Student: A cysteine on a beta strand, with helices nearby, marks this site on a histidine kinase from Pseudomonadota. The binder is a nanobody.

The target, possibly a single domain, is: MRSAPPQILYIEDNPVNQLVVEELVAQRPHLQLSCSPDGASGLEAARRQHPQLILLDMQLPDMDGYEVMRLLQADALTAGIPCIALSANAMPEDIRRALAAGFAAYWTKPIDFKAFLAGLDERFPADA

The starting design is: QVQLVESGGALVQPGGSLRLSCAASGFEFSSSSVRWYRQAPGKEREWVAGIIIVINFISYEDSVKGRFTISRDDARNTVYLQMNSLKPEDTAVYYCAKVERRIDRPGKPYWGQGTQVTVSS

This is the structural model for those sequences.
């Protein structure tokens, strides 16, 4: 019997960006995706769903991504969930700061579709 | 209520062509994504192609690129899948699907009943 499909939570307020990521993840039927439109709802969804990965847009309407990360780490229910930062900022110090804050990776926007899918495949390979 | 109706499946010889239709109703077509999936006997459903209608973002599974083309007719709320250079490996029931987006939960899929495509000599 197979385990439940890995759950990915995407925290992003822009509905077009949500649609694009939904279509990318749809190409991997063994994965499930849900989207939250802001930091507060994303934190609640992370506690409820126990996702195996959080994709976090660093610019959200209610709080910045570092605040979301701090709150995830402060809660025992979510502290262990790997979190990937998504940001249009590509300067090396922005990347180093995010990794130092505990993000598992830093992916730049606009999303590189091939790299995005490869990153998911590495973390969640399809059953052989 | 959301409805998706596939049509156009048939028996064809290798190298042949078919055009499948997915007639949609019960949702806002222009703001939607529609996907094509297929399921061969004894296999898991697999994604074939998809379109985000509002931005005309179209993507294809690698094995069908260059042979299959999505198009749409917004006036008829219909998405098409033109299948060229068909191979026996393309034999499957083809489904179109739409996912109802849900906040903070995985989307709810809506499926058509499917249309059979058989490629055999």
């Amino acid at each position: 019997m197979r385990s439940a499909p890995p759950q990915i939570l995407y925290i992003e307020d822009n509905p077009v960006n949500q649609l694009v990521v939904e279509e990318l993840v749809a190409q991997r039927p063994h994965l499930q995706l849900s989207c939250s439109p802001d930091g507060a709802s994303g934190l609640e969804a992370a506690r409820r769903q126990h996702p195996q990965l959080i994709l976090l847009d660093m610019q959200l309407p209610d709080m910045d991504g570092y605040e979301v990360m701090r709150l995830l780490q402060a809660d025992a229910l979510t502290a262990g969930i790997p979190c990937i930062a998504l940001s249009a900022n590509a300067m090396p110090e922005d990347i180093r700061r995010a990794l130092a804050a505990g993000f598992a990776a830093y992916w730049t926007k606009p999303i590189d579709f091939k790299a995005f899918l490869a990153g998911l495949d590495e973390r969640f390979p399809a059953d052989a | 209520q959301v409805q998706l109706v596939e049509s156009g499946g048939a028996l064809v010889q290798p190298g042949g062509s078919l055009r499948l239709s997915c007639a949609a109703s019960g949702f806002e077509f222009s703001s939607s994504s529609v996907r094509w999936y297929r399921q061969a006997p004894g296999k898991e459903r697999e994604w074939v192609a998809g379109i985000i209608i509002v931005i005309n973002f179209i993507s294809y599974e690698d094995s069908v690129k260059g042979r299959f083309t999505i198009s749409r007719d917004d006036a008829r709320n219909t998405v098409y899948l033109q299948m060229n250079s068909l191979k026996p490996e393309d034999t499957a029931v083809y489904y179109c699907a739409k996912v109802e987006r849900r906040i903070d939960r995985p989307g709810k899929p809506y499926w058509g009943q499917g249309t059979q495509v058989t490629v055999s000599s």

How do they meet?

Tutor: All structures and outcomes here are computed predictions, so real binding may differ. Numbering is sequential along each chain, with no antibody scheme. In the binder's CDR3 loop, Asp104 pairs backbone to backbone with that cysteine, Cys35, while CDR1 and CDR2 face the target helix bearing Glu23.

Student: What does the binder mutation Asp104→Leu do?

Tutor: It gives a predicted loss. Besides the pairing, Asp104 hydrogen-bonds to target Ser36, rests against Ala45, and bonds through its backbone to Arg48 and Gln49. Leucine's side chain cannot hydrogen-bond, which may explain why no reliable complex emerges.

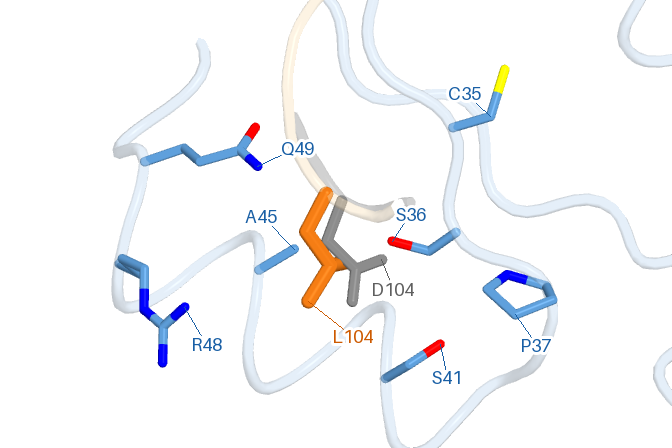
Asp104→Leu, with the old side chain gray, the new one orange, and target residues including Cys35 and Ser36 blue. Throughout, dashed lines are the polar contacts of just the one model drawn; the text follows the consensus of the predictions, so the two can differ.

Student: And Ser59→Tyr, in CDR2?

Tutor: It underperforms badly in silico. Serine only grazes target Gln27, and with tyrosine the binder's placement becomes uncertain. The ring may be too bulky.

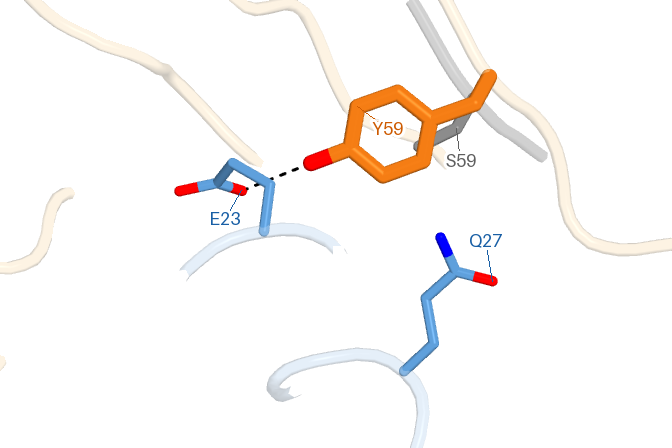
Ser59→Tyr beside target Glu23 and Gln27.

Student: What about Arg101→Lys, in CDR3?

Tutor: That is a predicted loss. Arginine hydrogen-bonds to target Gln18, lies against Leu19 and forms a salt bridge with Glu22. Lysine keeps the charge but yields no dependable fit, suggesting that arginine's broad, multiply bonding tip matters.

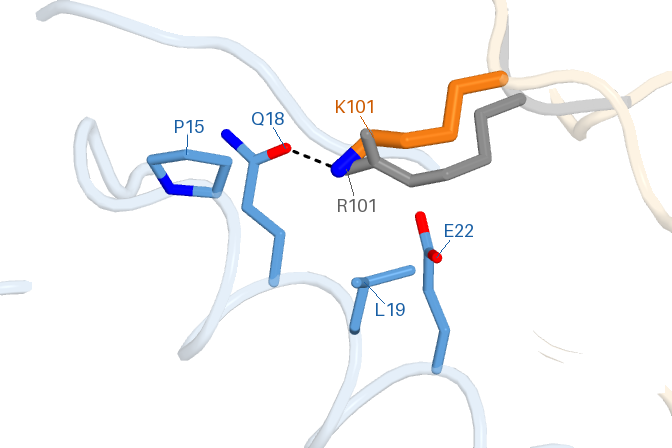
Arg101→Lys with target Gln18, Leu19 and Glu22.

Student: How does Asp104→Thr fare?

Tutor: It underperforms in silico, with no trustworthy arrangement. Threonine is polar, but its branched shape may not reproduce aspartate's bond to target Ser36.

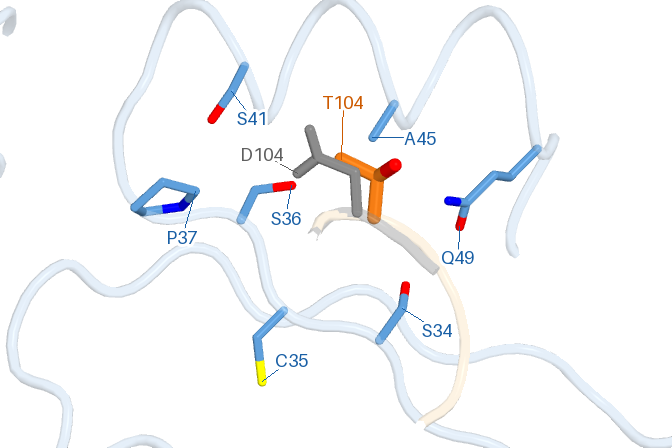
Asp104→Thr near target Cys35 and Ser36.

Student: And Asp104→Ile?

Tutor: Another predicted loss, again without a clear placement. A branched hydrocarbon probably suits the polar surroundings of target Ser36 poorly.

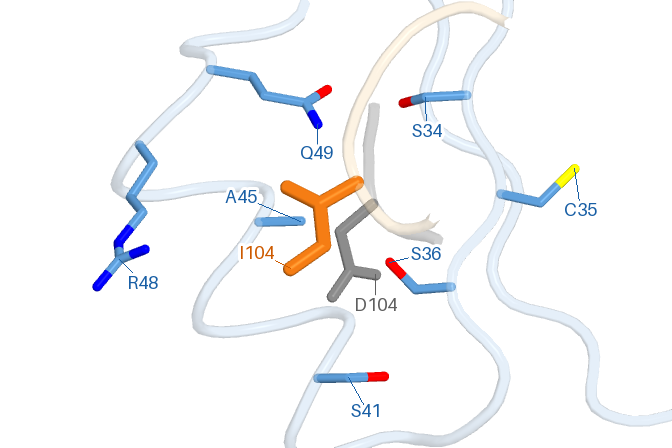
Asp104→Ile near target Ser36, Ser41 and Ala45.

Student: What if Arg101→Asn and Asp104→Trp come together?

Tutor: The predicted loss is large, and the complex is uncertain. Asparagine cannot make arginine's salt bridge to target Glu22, and tryptophan may crowd the strand, but this step cannot separate their effects.

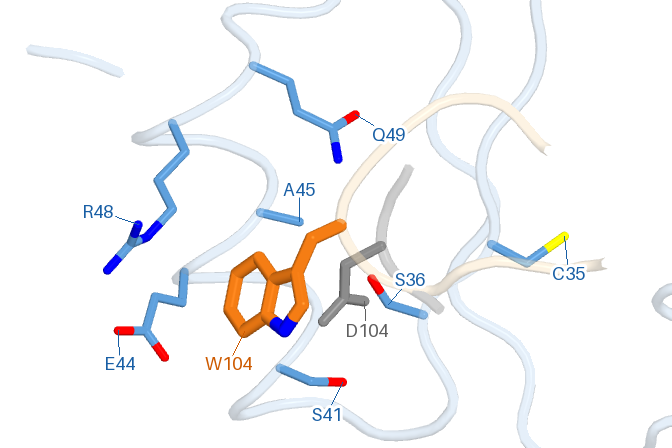
Asp104→Trp among target Ser36, Glu44 and Arg48.

Student: And Asp104→Asn?

Tutor: It outperforms the start in silico and becomes the best design so far. Asparagine keeps the bonds to target Cys35, Ser36, Arg48 and Gln49, though not the Ala45 contact. Binder Tyr37 now meets target Pro29, and binder Phe57 meets target Glu23, which loses its hydrogen bond to binder Ser33. The position seems to favor aspartate's shape with a neutral amide, which can both donate and accept hydrogen bonds.

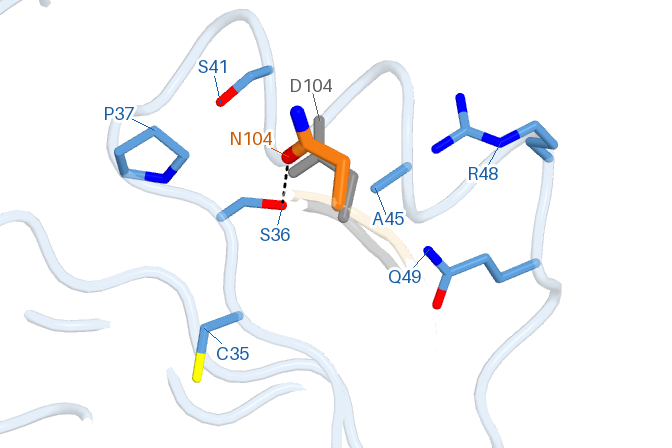
Asp104→Asn with target Cys35, Ser36 and Ser41.

Student: What does Arg105→Tyr do next door?

Tutor: It brings a predicted gain and is carried forward with Asn104. Arginine only brushes target Leu33, Ser34, Arg48 and Gln49, whereas tyrosine settles against Arg48. A ring plausibly offers that residue a flat surface without a competing positive charge.

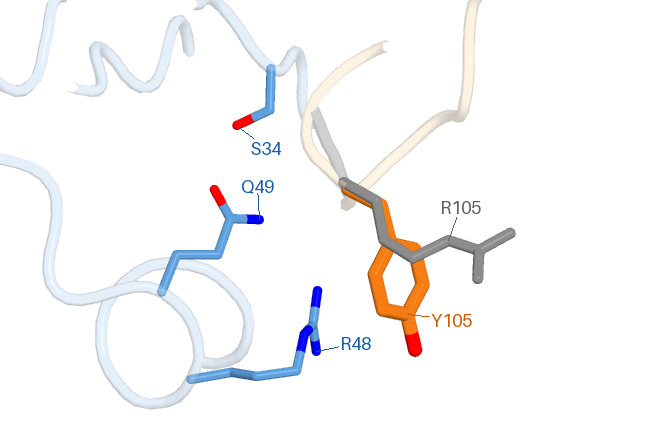
Arg105→Tyr beside target Ser34, Arg48 and Gln49.

Student: How about Ile103→Asp with Tyr105→Asp?

Tutor: Together they underperform severely in silico. Isoleucine covers target Pro37 and tyrosine covers Arg48, while the double variant has no convincing placement. Small charged groups probably replace those surfaces poorly, though neither mutation can be blamed alone.

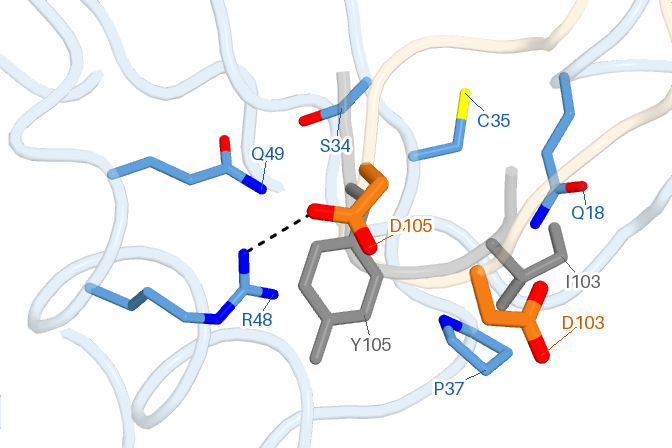
Ile103→Asp and Tyr105→Asp with target Pro37 and Arg48.

Student: And Tyr105→Thr by itself?

Tutor: A large predicted loss. Threonine gives up the packing against target Arg48 and merely skims Ser34 and Gln49. Some contacts appear elsewhere, but hydrogen bonds vanish between binder Tyr37 and the target's Ala26 backbone, and between binder Asn104 and target Ser41. Threonine seems too small to stand in for the ring.

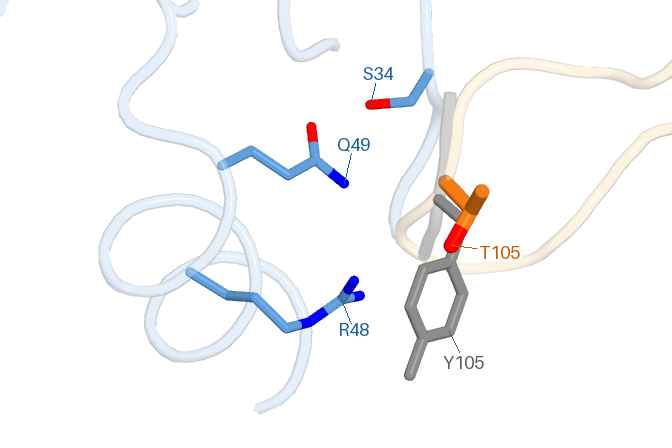
Tyr105→Thr near target Ser34, Arg48 and Gln49.

Student: What happens with Arg35→Lys, in CDR1?

Tutor: It underperforms by a wide margin in silico. Lysine retains the salt bridge to target Glu23 but loses the contact with Ala26. The binder shifts, and its Asn104 stops resting against target Ser36. Arginine may help hold the overall orientation.

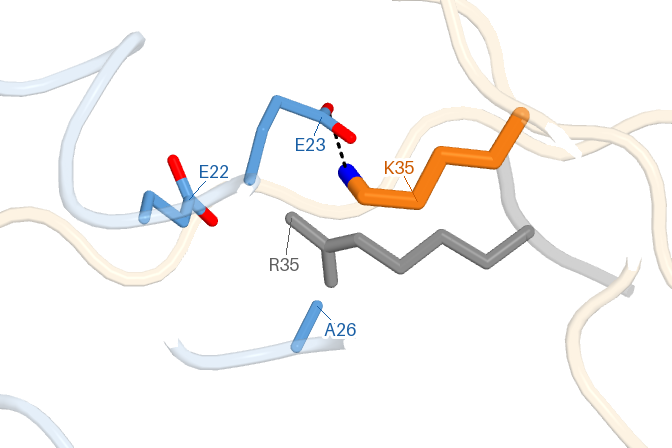
Arg35→Lys facing target Glu22, Glu23 and Ala26.

Student: And Glu28→Thr, in the same loop?

Tutor: The prediction is essentially unchanged, so Glu28 stays. Neither side chain makes lasting contact with the target.

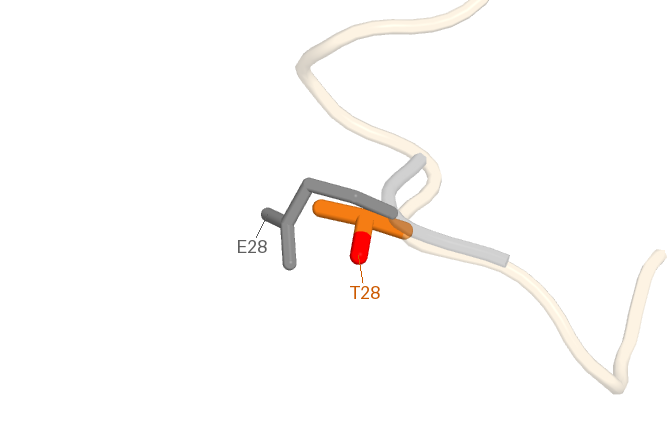
Glu28→Thr, with no target residue close enough to draw.

Student: What of Ile103→Val with Pro106→Asp?

Tutor: The pair gives a large predicted loss. Ile103 touches target Pro37, and Pro106 lies against target Gln32, Ser34 and Gln49, but the variant cannot be placed reliably. Valine's shorter reach, the loss of proline's rigidity, or both could be responsible.

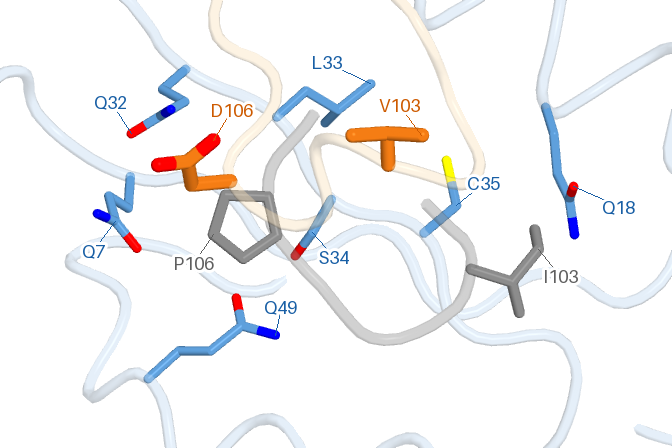
Ile103→Val and Pro106→Asp laid onto the earlier design's pose, near target Gln32, Ser34 and Cys35.

Student: And Tyr105→Ala?

Tutor: It underperforms heavily in silico. Alanine loses the packing against target Arg48 and scarcely reaches Leu33, Ser34 and Gln49. Despite new contacts with target Val16 and Ala45, binder Arg101 loses its salt bridge and binder Tyr37 its hydrogen bond. As with threonine, removing the ring appears to disturb distant contacts.

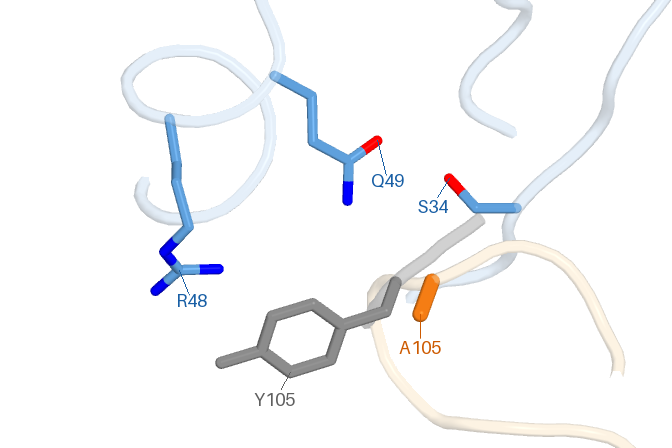
Tyr105→Ala near target Ser34, Arg48 and Gln49.

Student: How do Phe57→Asn and Ser59→Leu fare in CDR2?

Tutor: They produce a large predicted loss. Phenylalanine touches target Glu23 and Phe113. Asparagine keeps only Phe113, while leucine reaches both. Binder Tyr37 and Asn104 also lose hydrogen bonds to target Ala26 and Ser41, respectively. The new packing apparently fails to compensate, though each mutation's share is unknown.

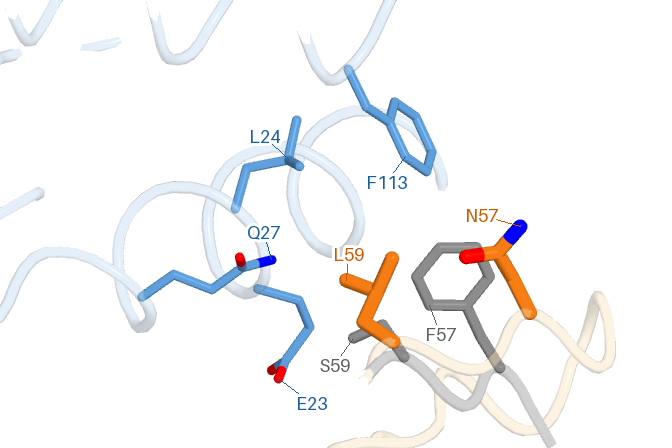
Phe57→Asn and Ser59→Leu with target Glu23 and Phe113.

Student: And Ser33→Thr in CDR1, with Ile53→Ser in CDR2?

Tutor: This step is a predicted gain, and both mutations join the best design so far. Binder position 33 hardly meets target Glu23 either way, and position 53 has no stable contact. Binder Ile52 loses target Leu19, and binder Asn104 loses its bond to target Gln49. The contacts do not explain the gain.

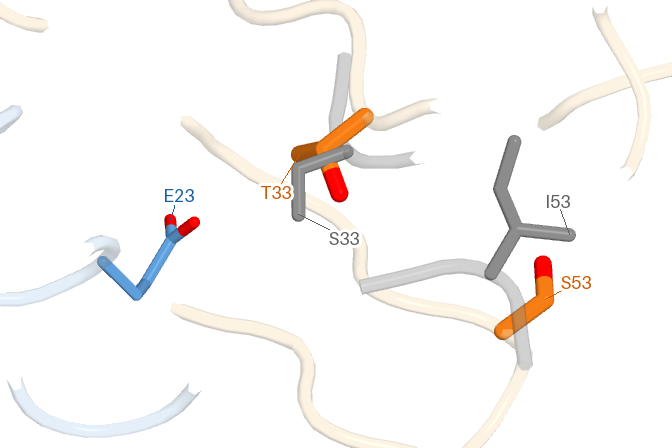
Ser33→Thr and Ile53→Ser with target Glu23.

Student: What does Asn104→Asp do in this background?

Tutor: It underperforms in silico, so asparagine stays. Aspartate keeps the bonds to target Cys35, Ser36 and Arg48, but loses the Ser41 bond and the close fit against Ser36. Binder Arg101 also leaves target Leu19. This supports the inferred preference for an amide.

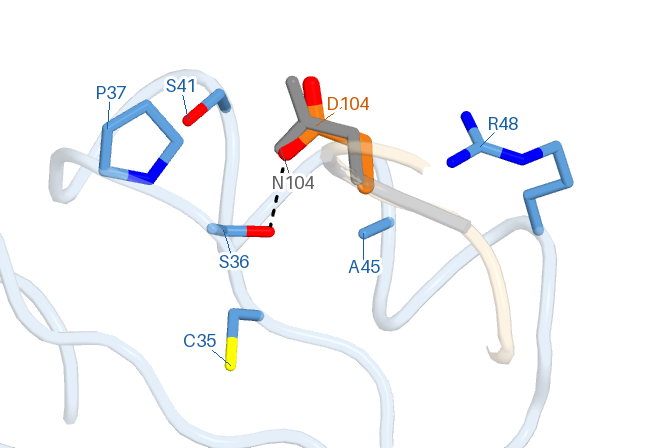
Asn104→Asp with target Cys35, Ser36 and Ser41.

Student: Which design is best overall?

Tutor: The one carrying Ser33→Thr, Ile53→Ser, Asp104→Asn and Arg105→Tyr. It far outperforms the start in silico, and its interface is predicted with confidence.

Its sequence is: QVQLVESGGALVQPGGSLRLSCAASGFEFSSSTVRWYRQAPGKEREWVAGIISVINFISYEDSVKGRFTISRDDARNTVYLQMNSLKPEDTAVYYCAKVERRINYPGKPYWGQGTQVTVSS

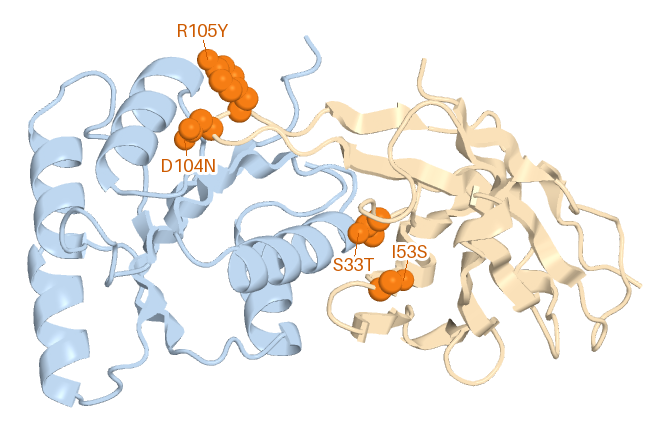
The whole final complex, with the target pale blue, the binder pale orange, and side chains that differ from the start as orange spheres.

Student: What does this target want from a binder?

Tutor: The predictions favor a CDR3 that pairs with the target's strand, binder Asn104 with Cys35 and binder Gly107 with Leu33. They favor a small amide at 104 for target Ser36 and Ser41, and an aromatic ring at 105 for target Arg48. Alongside, binder Ile103 covers target Pro37, and binder Pro106 meets target Gln32 and Gln49.

For the helix, they favor arginines at binder positions 101 and 35, bridging to target Glu22 and Glu23. Binder Ile52 and Phe57 add packing against target Glu23 and Phe113, while the binder's framework residues Tyr37 and Trp47 cover target Ala26, Gln27 and Pro29.

They disfavor lysine in place of either arginine, hydrophobic or beta-branched residues at 104, small residues at 105, and tyrosine at 59.